The starting design is a nanobody modelled against a ThiamineS protein from Euryarchaeota, with its CDR3 lying along the strand that leads to the target's C-terminus.

Target sequence: MQVILPDRSIRVLPPEPVRIEDLVISLGFLPTGVIVTRNGIIVPEDEEAGGDDELRIIQVSHGG

Starting nanobody: QVQLVESGGGLVQAGGSLRLSCAASGFTYDARYMYWYRQAPGKEREWVAAIDSLGGPTRYADSVKGRFTISRDNAKNTVYLQMNSLKPEDTAVYYCNVIEMLDEFTGISYWGQGTQVTVSA

This is the structural model for those sequences.
């Protein structure tokens, strides 16, 4: 499993399924401050990722 | 000024249908990801559906899959939620959420004011 971080660095992680919320926290992000795509598709944080998934973490701030 | 204007909520009998709209305007960049969330009284806000303006599959919470359809009119910057086979459990304030992408890895999240949906038995 690959995770592309907001700084464009890549983390290679074990293929074991993990909740996206837990993954985001483990990488040092707040779940409410990011959105995640899995293989180019938006996924909510309560879903899982694993295997050969490519994840991208997008930092999101709240607009006015 | 970014503005999100939700409409289409109301009172409907179980088994009925409603179509929600969220008209979005005022973005400087790509308003790419659009969501519907809902919040029932005494509950946390929960995700309902998602759409990517550039295409790809729409996504749905399991509780609404097969009954709700999210769609978008890119020319009008408007997202819709068609809600069919409504149940009392769908009673909630429905919120539009839009992500303006500043670049591939950074965005700004905007929320609408909400529209009430009430489904009577």
């Amino acid at each position: 499993m690959q995770v592309i971080l907001p700084d464009r660095s890549i983390r290679v992680l074990p293929p074991e399924p993990v909740r996206i919320e837990d993954l985001v926290i483990s990488l040092g992000f707040l779940p409410t401050g990011v959105i995640v795509t899995r293989n180019g598709i938006i996924v909510p944080e309560d879903e899982e990722a694993g295997g050969d998934d490519e994840l991208r973490i997008i930092q999101v701030s709240h607009g006015g | 000024q970014v503005q999100l204007v939700e409409s289409g909520g109301g009172l409907v009998q179980a088994g009925g249908s409603l179509r929600l709209s969220c008209a979005a305007s005022g973005f400087t960049y790509d308003a790419r990801y659009m969501y519907w969330y809902r919040q029932a009284p005494g509950k946390e806000r929960e995700w309902v559906a998602a759409i990517d303006s550039l295409g790809g599959p729409t996504r749905y919470a399991d509780s609404v899959k097969g009954r709700f359809t999210i769609s978008r009119d890119n020319a009008k910057n408007t997202v819709y939620l068609q809600m069919n086979s409504l149940k009392p459990e769908d009673t909630a304030v429905y919120y539009c959420n839009v992500i303006e992408m500043l670049d591939e890895f950074t965005g700004i999240s905007y929320w609408g004011q909400g529209t009430q949906v009430t489904v009577s038995a």

Numbering runs sequentially along each chain, not by an antibody scheme. In CDR3, Phe105, Gly107 and Ser109 form backbone hydrogen bonds with target Gln59, Ser61 and Gly63, while Ile99 rests on target Ile35 and Val60. Elsewhere, the nanobody's Tyr33, Tyr35, Trp47 and Pro57 cover a patch formed by target Ile35, Ile41, Ile42 and Pro44. All structures and outcomes here come from computation, and no affinity has been measured. Each variant carries changes to the nanobody and is compared with the incumbent, the best design so far.

The first variant combines A31G in CDR1, G55I in CDR2 and E104D in CDR3. Ala31 and Gly55 have no lasting contact, whereas Glu104 lies against target Arg56 and hydrogen-bonds to it through the backbone. The predicted effect is neutral, and the starting design stays. Gly31 remains free, Ile55 grazes target Gly40, and Asp104 only brushes target Arg56 and Ile58.

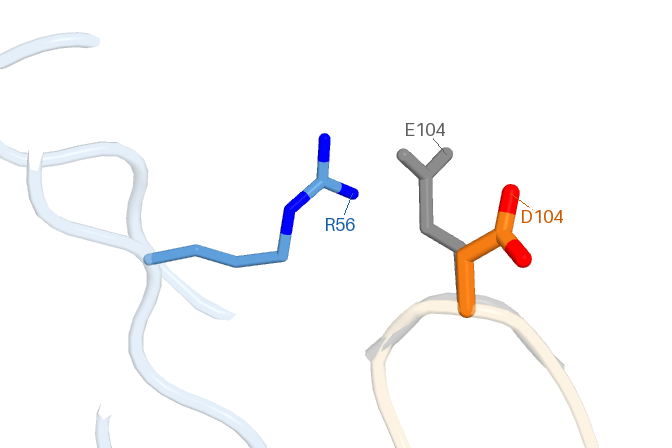
E104D beside target Arg56, with the old side chain in gray, the new one in orange and target residues in blue. Only one of the repeated predictions is pictured each time, with dashes for its possible hydrogen bonds; the discussion ignores those that don't recur across predictions.

F105W, I108L and Y110D all fall in CDR3. Phe105 nestles among target Ile4, Pro6, Arg8 and Arg56, Ile108 skims the target from Val60 to Gly63, and Tyr110 covers Gly63. Predicted binding is weaker. No reliable pose emerges, so crowding by tryptophan and loss of the tyrosine ring are both only possible explanations.

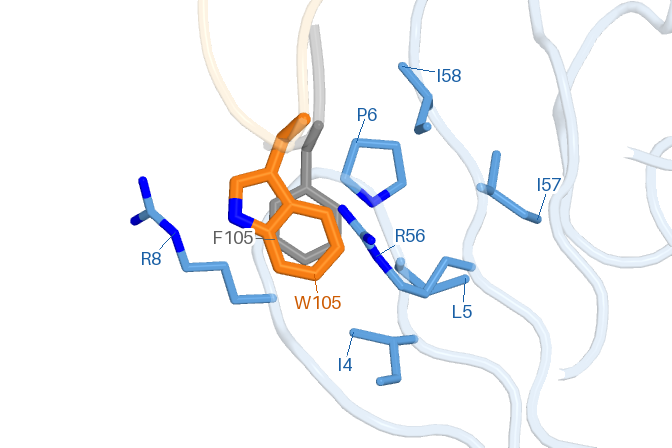
F105W among target Ile4, Leu5, Pro6, Arg8 and Arg56 to Ile58.

Y33I and M101L replace a CDR1 ring that sits on target Ile35 and Ile42 and a CDR3 methionine that sits on target Ile58. The pair is predicted to be deleterious. The model cannot place this variant with confidence. Both replacements are hydrophobic, so shape may matter here as well as a nonpolar surface.

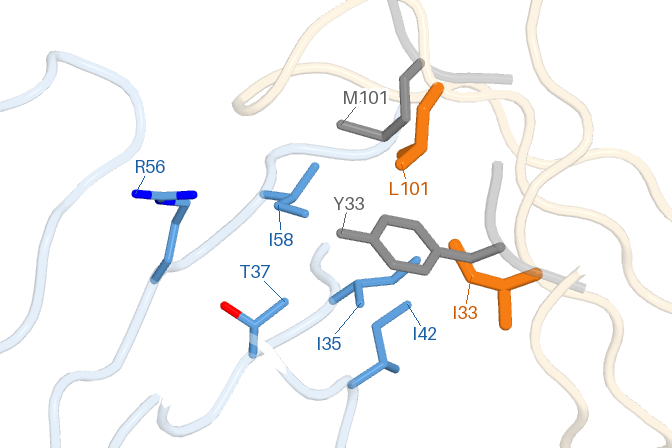
Y33I and M101L with target Ile35, Thr37, Ile42, Arg56 and Ile58.

E104D alone shortens the acidic side chain lying against target Arg56. Predicted affinity is essentially unchanged. Asp104 keeps the backbone hydrogen bond but not the packing, which suggests that the extra length of glutamate contributes little.

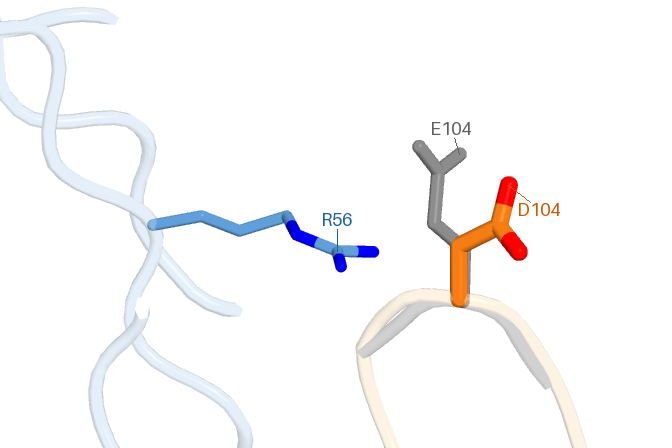
E104D next to target Arg56.

F105M exchanges the ring among target Ile4, Pro6, Arg8 and Arg56 for a flexible chain. This change is predicted to be neutral, leaving the starting design as the incumbent. Met105 still contacts target Ile4, Pro6 and Arg8 and keeps the backbone bond to Gln59, so the site apparently does not require an aromatic residue.

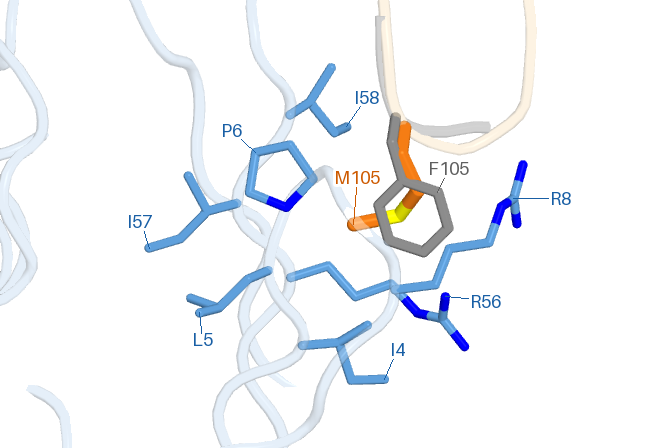
F105M with target Ile4, Leu5, Pro6, Arg8 and Arg56 to Ile58.

The next variant joins Y33N, at the tyrosine on target Ile35 and Ile42, with I108Y and Y110L, at residues that respectively skim and cover target Gly63. Predicted affinity falls sharply. There is no dependable structure to inspect. Polar asparagine seems a poor partner for isoleucines, but the CDR3 changes could equally be responsible.

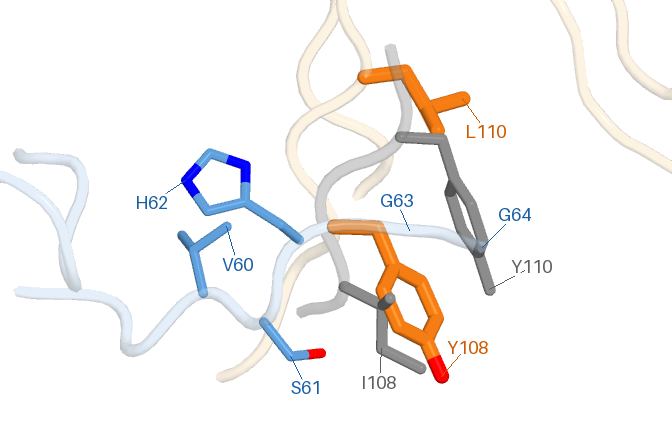
I108Y and Y110L along target Val60 to Gly64.

D52E and R59Y in CDR2 accompany M101L. Asp52 grazes target Ile42, Arg59 forms a salt bridge with target Glu47 while lying near the like-charged Arg38, and Met101 rests on target Ile58. The combination is predicted to destabilize the complex. Its pose is uncertain, and although M101L again appears in a weaker variant, its own effect is not isolated.

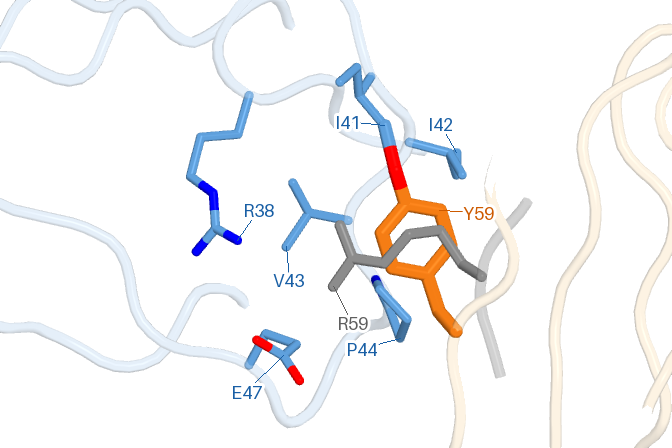
R59Y with target Arg38, Ile41 to Pro44 and Glu47.

R59V and E104N remove the charges from the residues that meet target Glu47 and Arg56, respectively. Predicted binding is about as strong as before, and neither is kept. Val59 lightly touches target Ile41 and Ile42, and Asn104 skims target Arg56 and Ile58. Relief of repulsion from target Arg38 may offset the lost salt bridge.

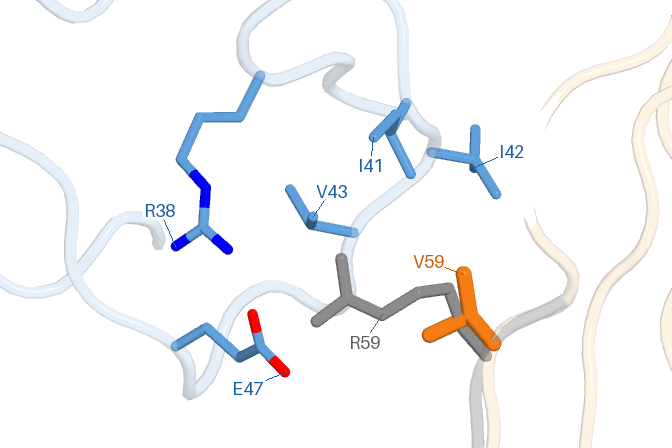
R59V with target Arg38, Ile41 to Val43 and Glu47.

T106H alters a CDR3 residue in slight contact with target Ile58 and Gln59. Predicted affinity rises, and this variant becomes the incumbent. His106 keeps those light contacts and also reaches target Pro6. The larger ring may fill the edge of the interface better, though such faint contacts do not fully explain the gain.

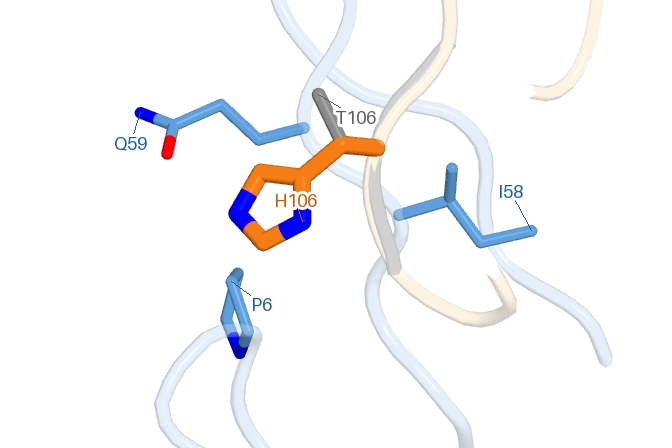
T106H near target Pro6, Ile58 and Gln59.

R59H, E104Q and G107M are then made together. In the incumbent, Arg59 pairs with target Glu47 and hydrogen-bonds to the Ile42 backbone, Glu104 only brushes target Arg56 and Ile58, and Gly107 makes backbone bonds to target Gln59 and Ser61. The predicted effect is strongly negative. No convincing pose is found. Since positions 59 and 104 have tolerated other uncharged residues, a long side chain crowding the paired backbones at 107 is a plausible cause.

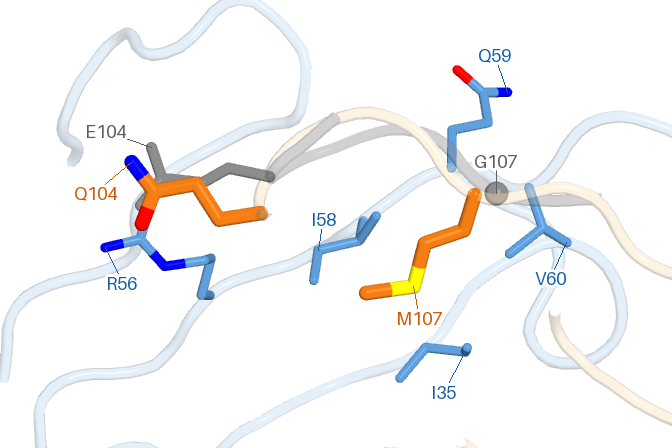
G107M and E104Q with target Ile35, Arg56 and Ile58 to Val60.

Another variant combines S53V, at a CDR2 position with no persistent contact, with E104D and F105M. Glu104 is loosely against target Arg56 and Ile58, and Phe105 lies among target Ile4, Pro6, Arg8 and Arg56. Predicted binding is stronger, and all three changes are carried forward. Asp104 now forms salt bridges with target Arg8 and Arg56, Met105 adds contact with target Leu5, and the nanobody's unchanged Asp103 pairs with target Arg8. Val53 stays clear of the target. Each CDR3 change was neutral alone in the starting design, so they may cooperate with each other or with His106, although an indirect contribution from Val53 cannot be excluded.

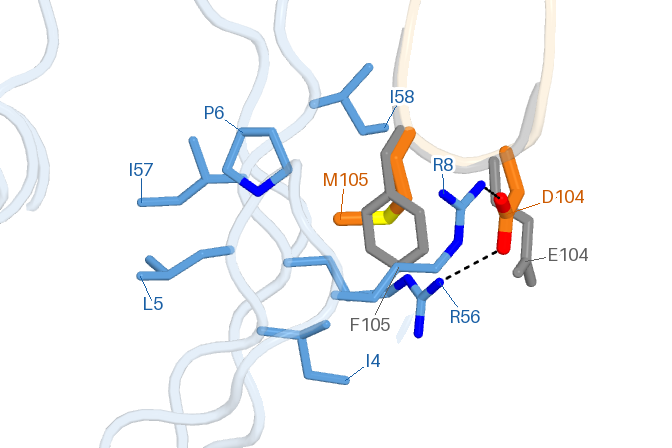
F105M and E104D with target Ile4, Leu5, Pro6, Arg8 and Arg56 to Ile58.

I108P replaces the residue that runs lightly along target Val60 to Gly63. It is predicted to destabilize the complex severely. The model yields no trustworthy pose. Proline restricts the backbone and lacks an amide hydrogen, so it probably distorts the strand between Gly107 and Ser109, both of which hydrogen-bond to the target.

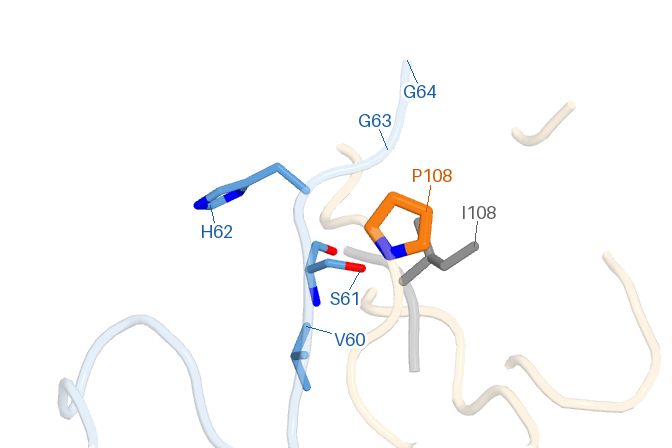
I108P overlaid on the earlier design's pose, beside target Val60 to Gly64.

A50I in CDR2 is paired with I108K. Ala50 scarcely reaches target Ile42, and Ile108 has only its glancing contacts with target Val60 to Gly63. The pair is predicted to be beneficial and enters the incumbent. Ile50 packs against target Ile42 and Pro44, and Lys108 against target Gly63. Framework Trp47 gains a hydrogen bond to target Asp46, while Tyr33 loses a contact with target Ile58. Better filling of the hydrophobic patch is a likely reason, but the credit cannot be divided between the changes.

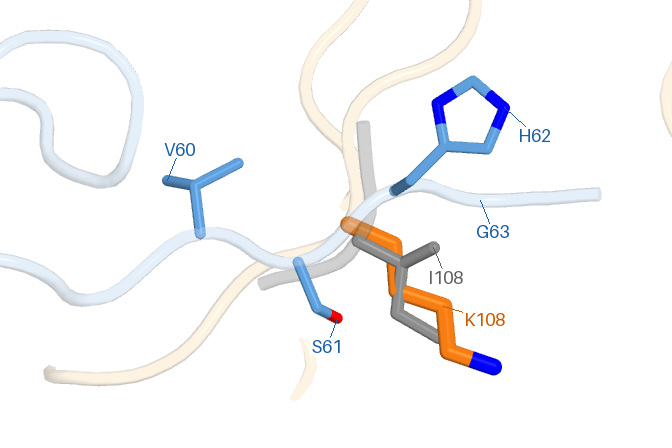
I108K beside target Val60 to Gly63.

Y110M removes the aromatic ring that covers target Gly63. Predicted affinity falls. Met110 touches the same residue, so the contacts alone do not account for the loss. A flat ring may lie against the exposed glycine backbone better than a flexible chain does.

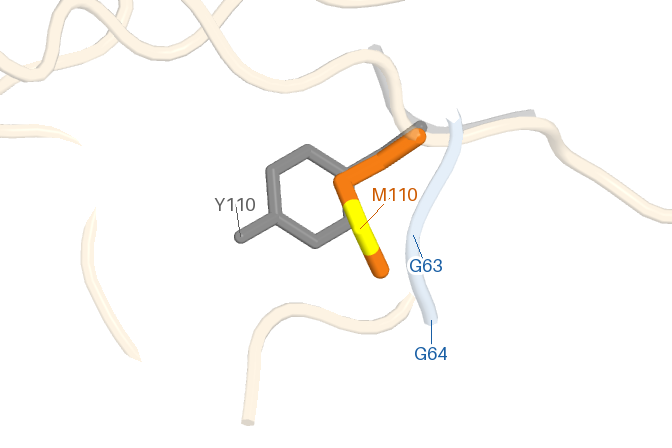
Y110M with target Gly63 and Gly64.

Y33L, D104Q and G107K act on the tyrosine over target Ile35 and Ile42, the aspartate paired with target Arg8 and Arg56, and the glycine bonded to target Gln59 and Ser61. Predicted binding is much weaker. The pose is unresolved, and the lost ring, the lost charge and the bulk at 107 could each contribute.

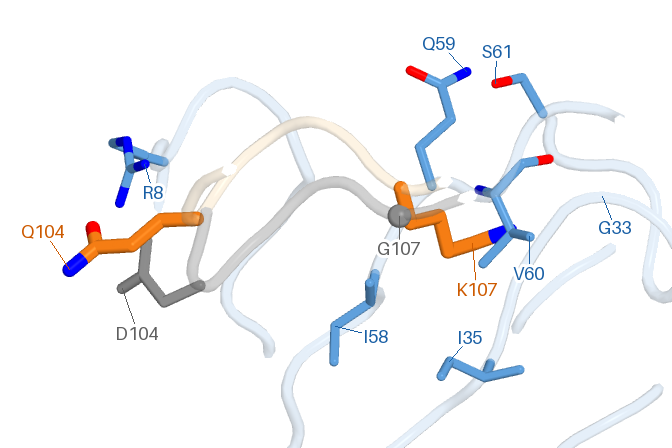
G107K and D104Q overlaid on the earlier design's pose, with target Arg8, Gly33, Ile35 and Ile58 to Ser61.

D103Y and D104R replace the CDR3 aspartates that both pair with target Arg8, with Asp104 also engaging target Arg56. The variant is predicted to be strongly deleterious. Tyr103 makes no stable contact, and Arg104 brings a positive charge close to target Arg8. Met105 loses its packing on target Pro6 and Arg8, although His106 settles onto target Gln59. Replacing attraction with repulsion probably loosens this part of the loop.

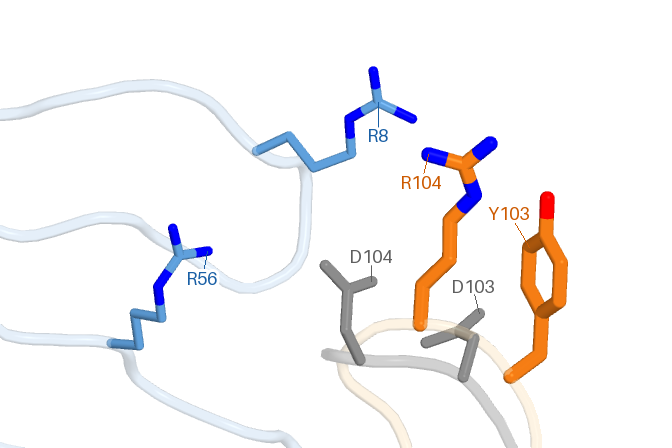
D104R and D103Y with target Arg8 and Arg56.

G107A adds a methyl group to the residue whose backbone bonds to target Gln59 and Ser61. The predicted effect is negligible, and the incumbent stands. Ala107 retains that bonding, though Ile99 loses its packing on target Val60. The position appears to have room for a small side chain.

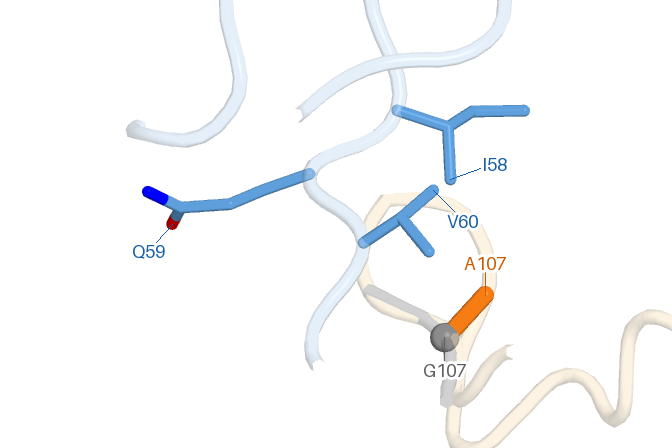
G107A with target Ile58, Gln59 and Val60.

The best design overall carries A50I, S53V, E104D, F105M, T106H and I108K. Its interface is modelled with confidence, and its predicted binding is far stronger than that of the starting design.

Final nanobody: QVQLVESGGGLVQAGGSLRLSCAASGFTYDARYMYWYRQAPGKEREWVAIIDVLGGPTRYADSVKGRFTISRDNAKNTVYLQMNSLKPEDTAVYYCNVIEMLDDMHGKSYWGQGTQVTVSA

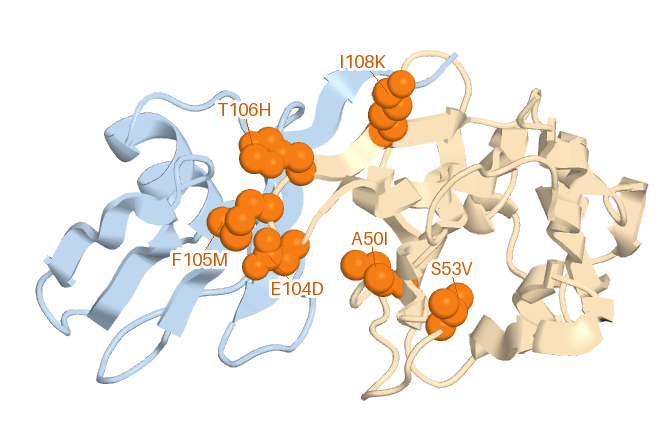
The final complex, with the target in pale blue, the nanobody in pale orange and side chains that differ from the start as orange spheres.

For this target, the predictions favor a CDR3 that pairs backbone to backbone with target Gln59, Ser61 and Gly63 through nanobody positions 105, 107 and 109. Glycine or alanine suits 107, and either methionine or phenylalanine suits 105, beside target Ile4 and Pro6. Histidine is preferred to threonine at 106, lysine is accommodated at 108, and tyrosine is preferred to methionine at 110. Aspartates at 103 and 104 complement target Arg8 and Arg56. The hydrophobic surface of target Ile35, Ile42, Pro44, Ile58 and Val60 is well matched by the nanobody's Tyr33, Trp47, Ile50, Ile99 and Met101, whereas the salt bridge from Arg59 appears dispensable.

The predictions argue against proline at 108 and against trading the acidic pair for residues that put a positive charge near target Arg8. Long side chains at 107 and replacements of Tyr33 or Met101 also look unfavorable, though these were seen only alongside other changes.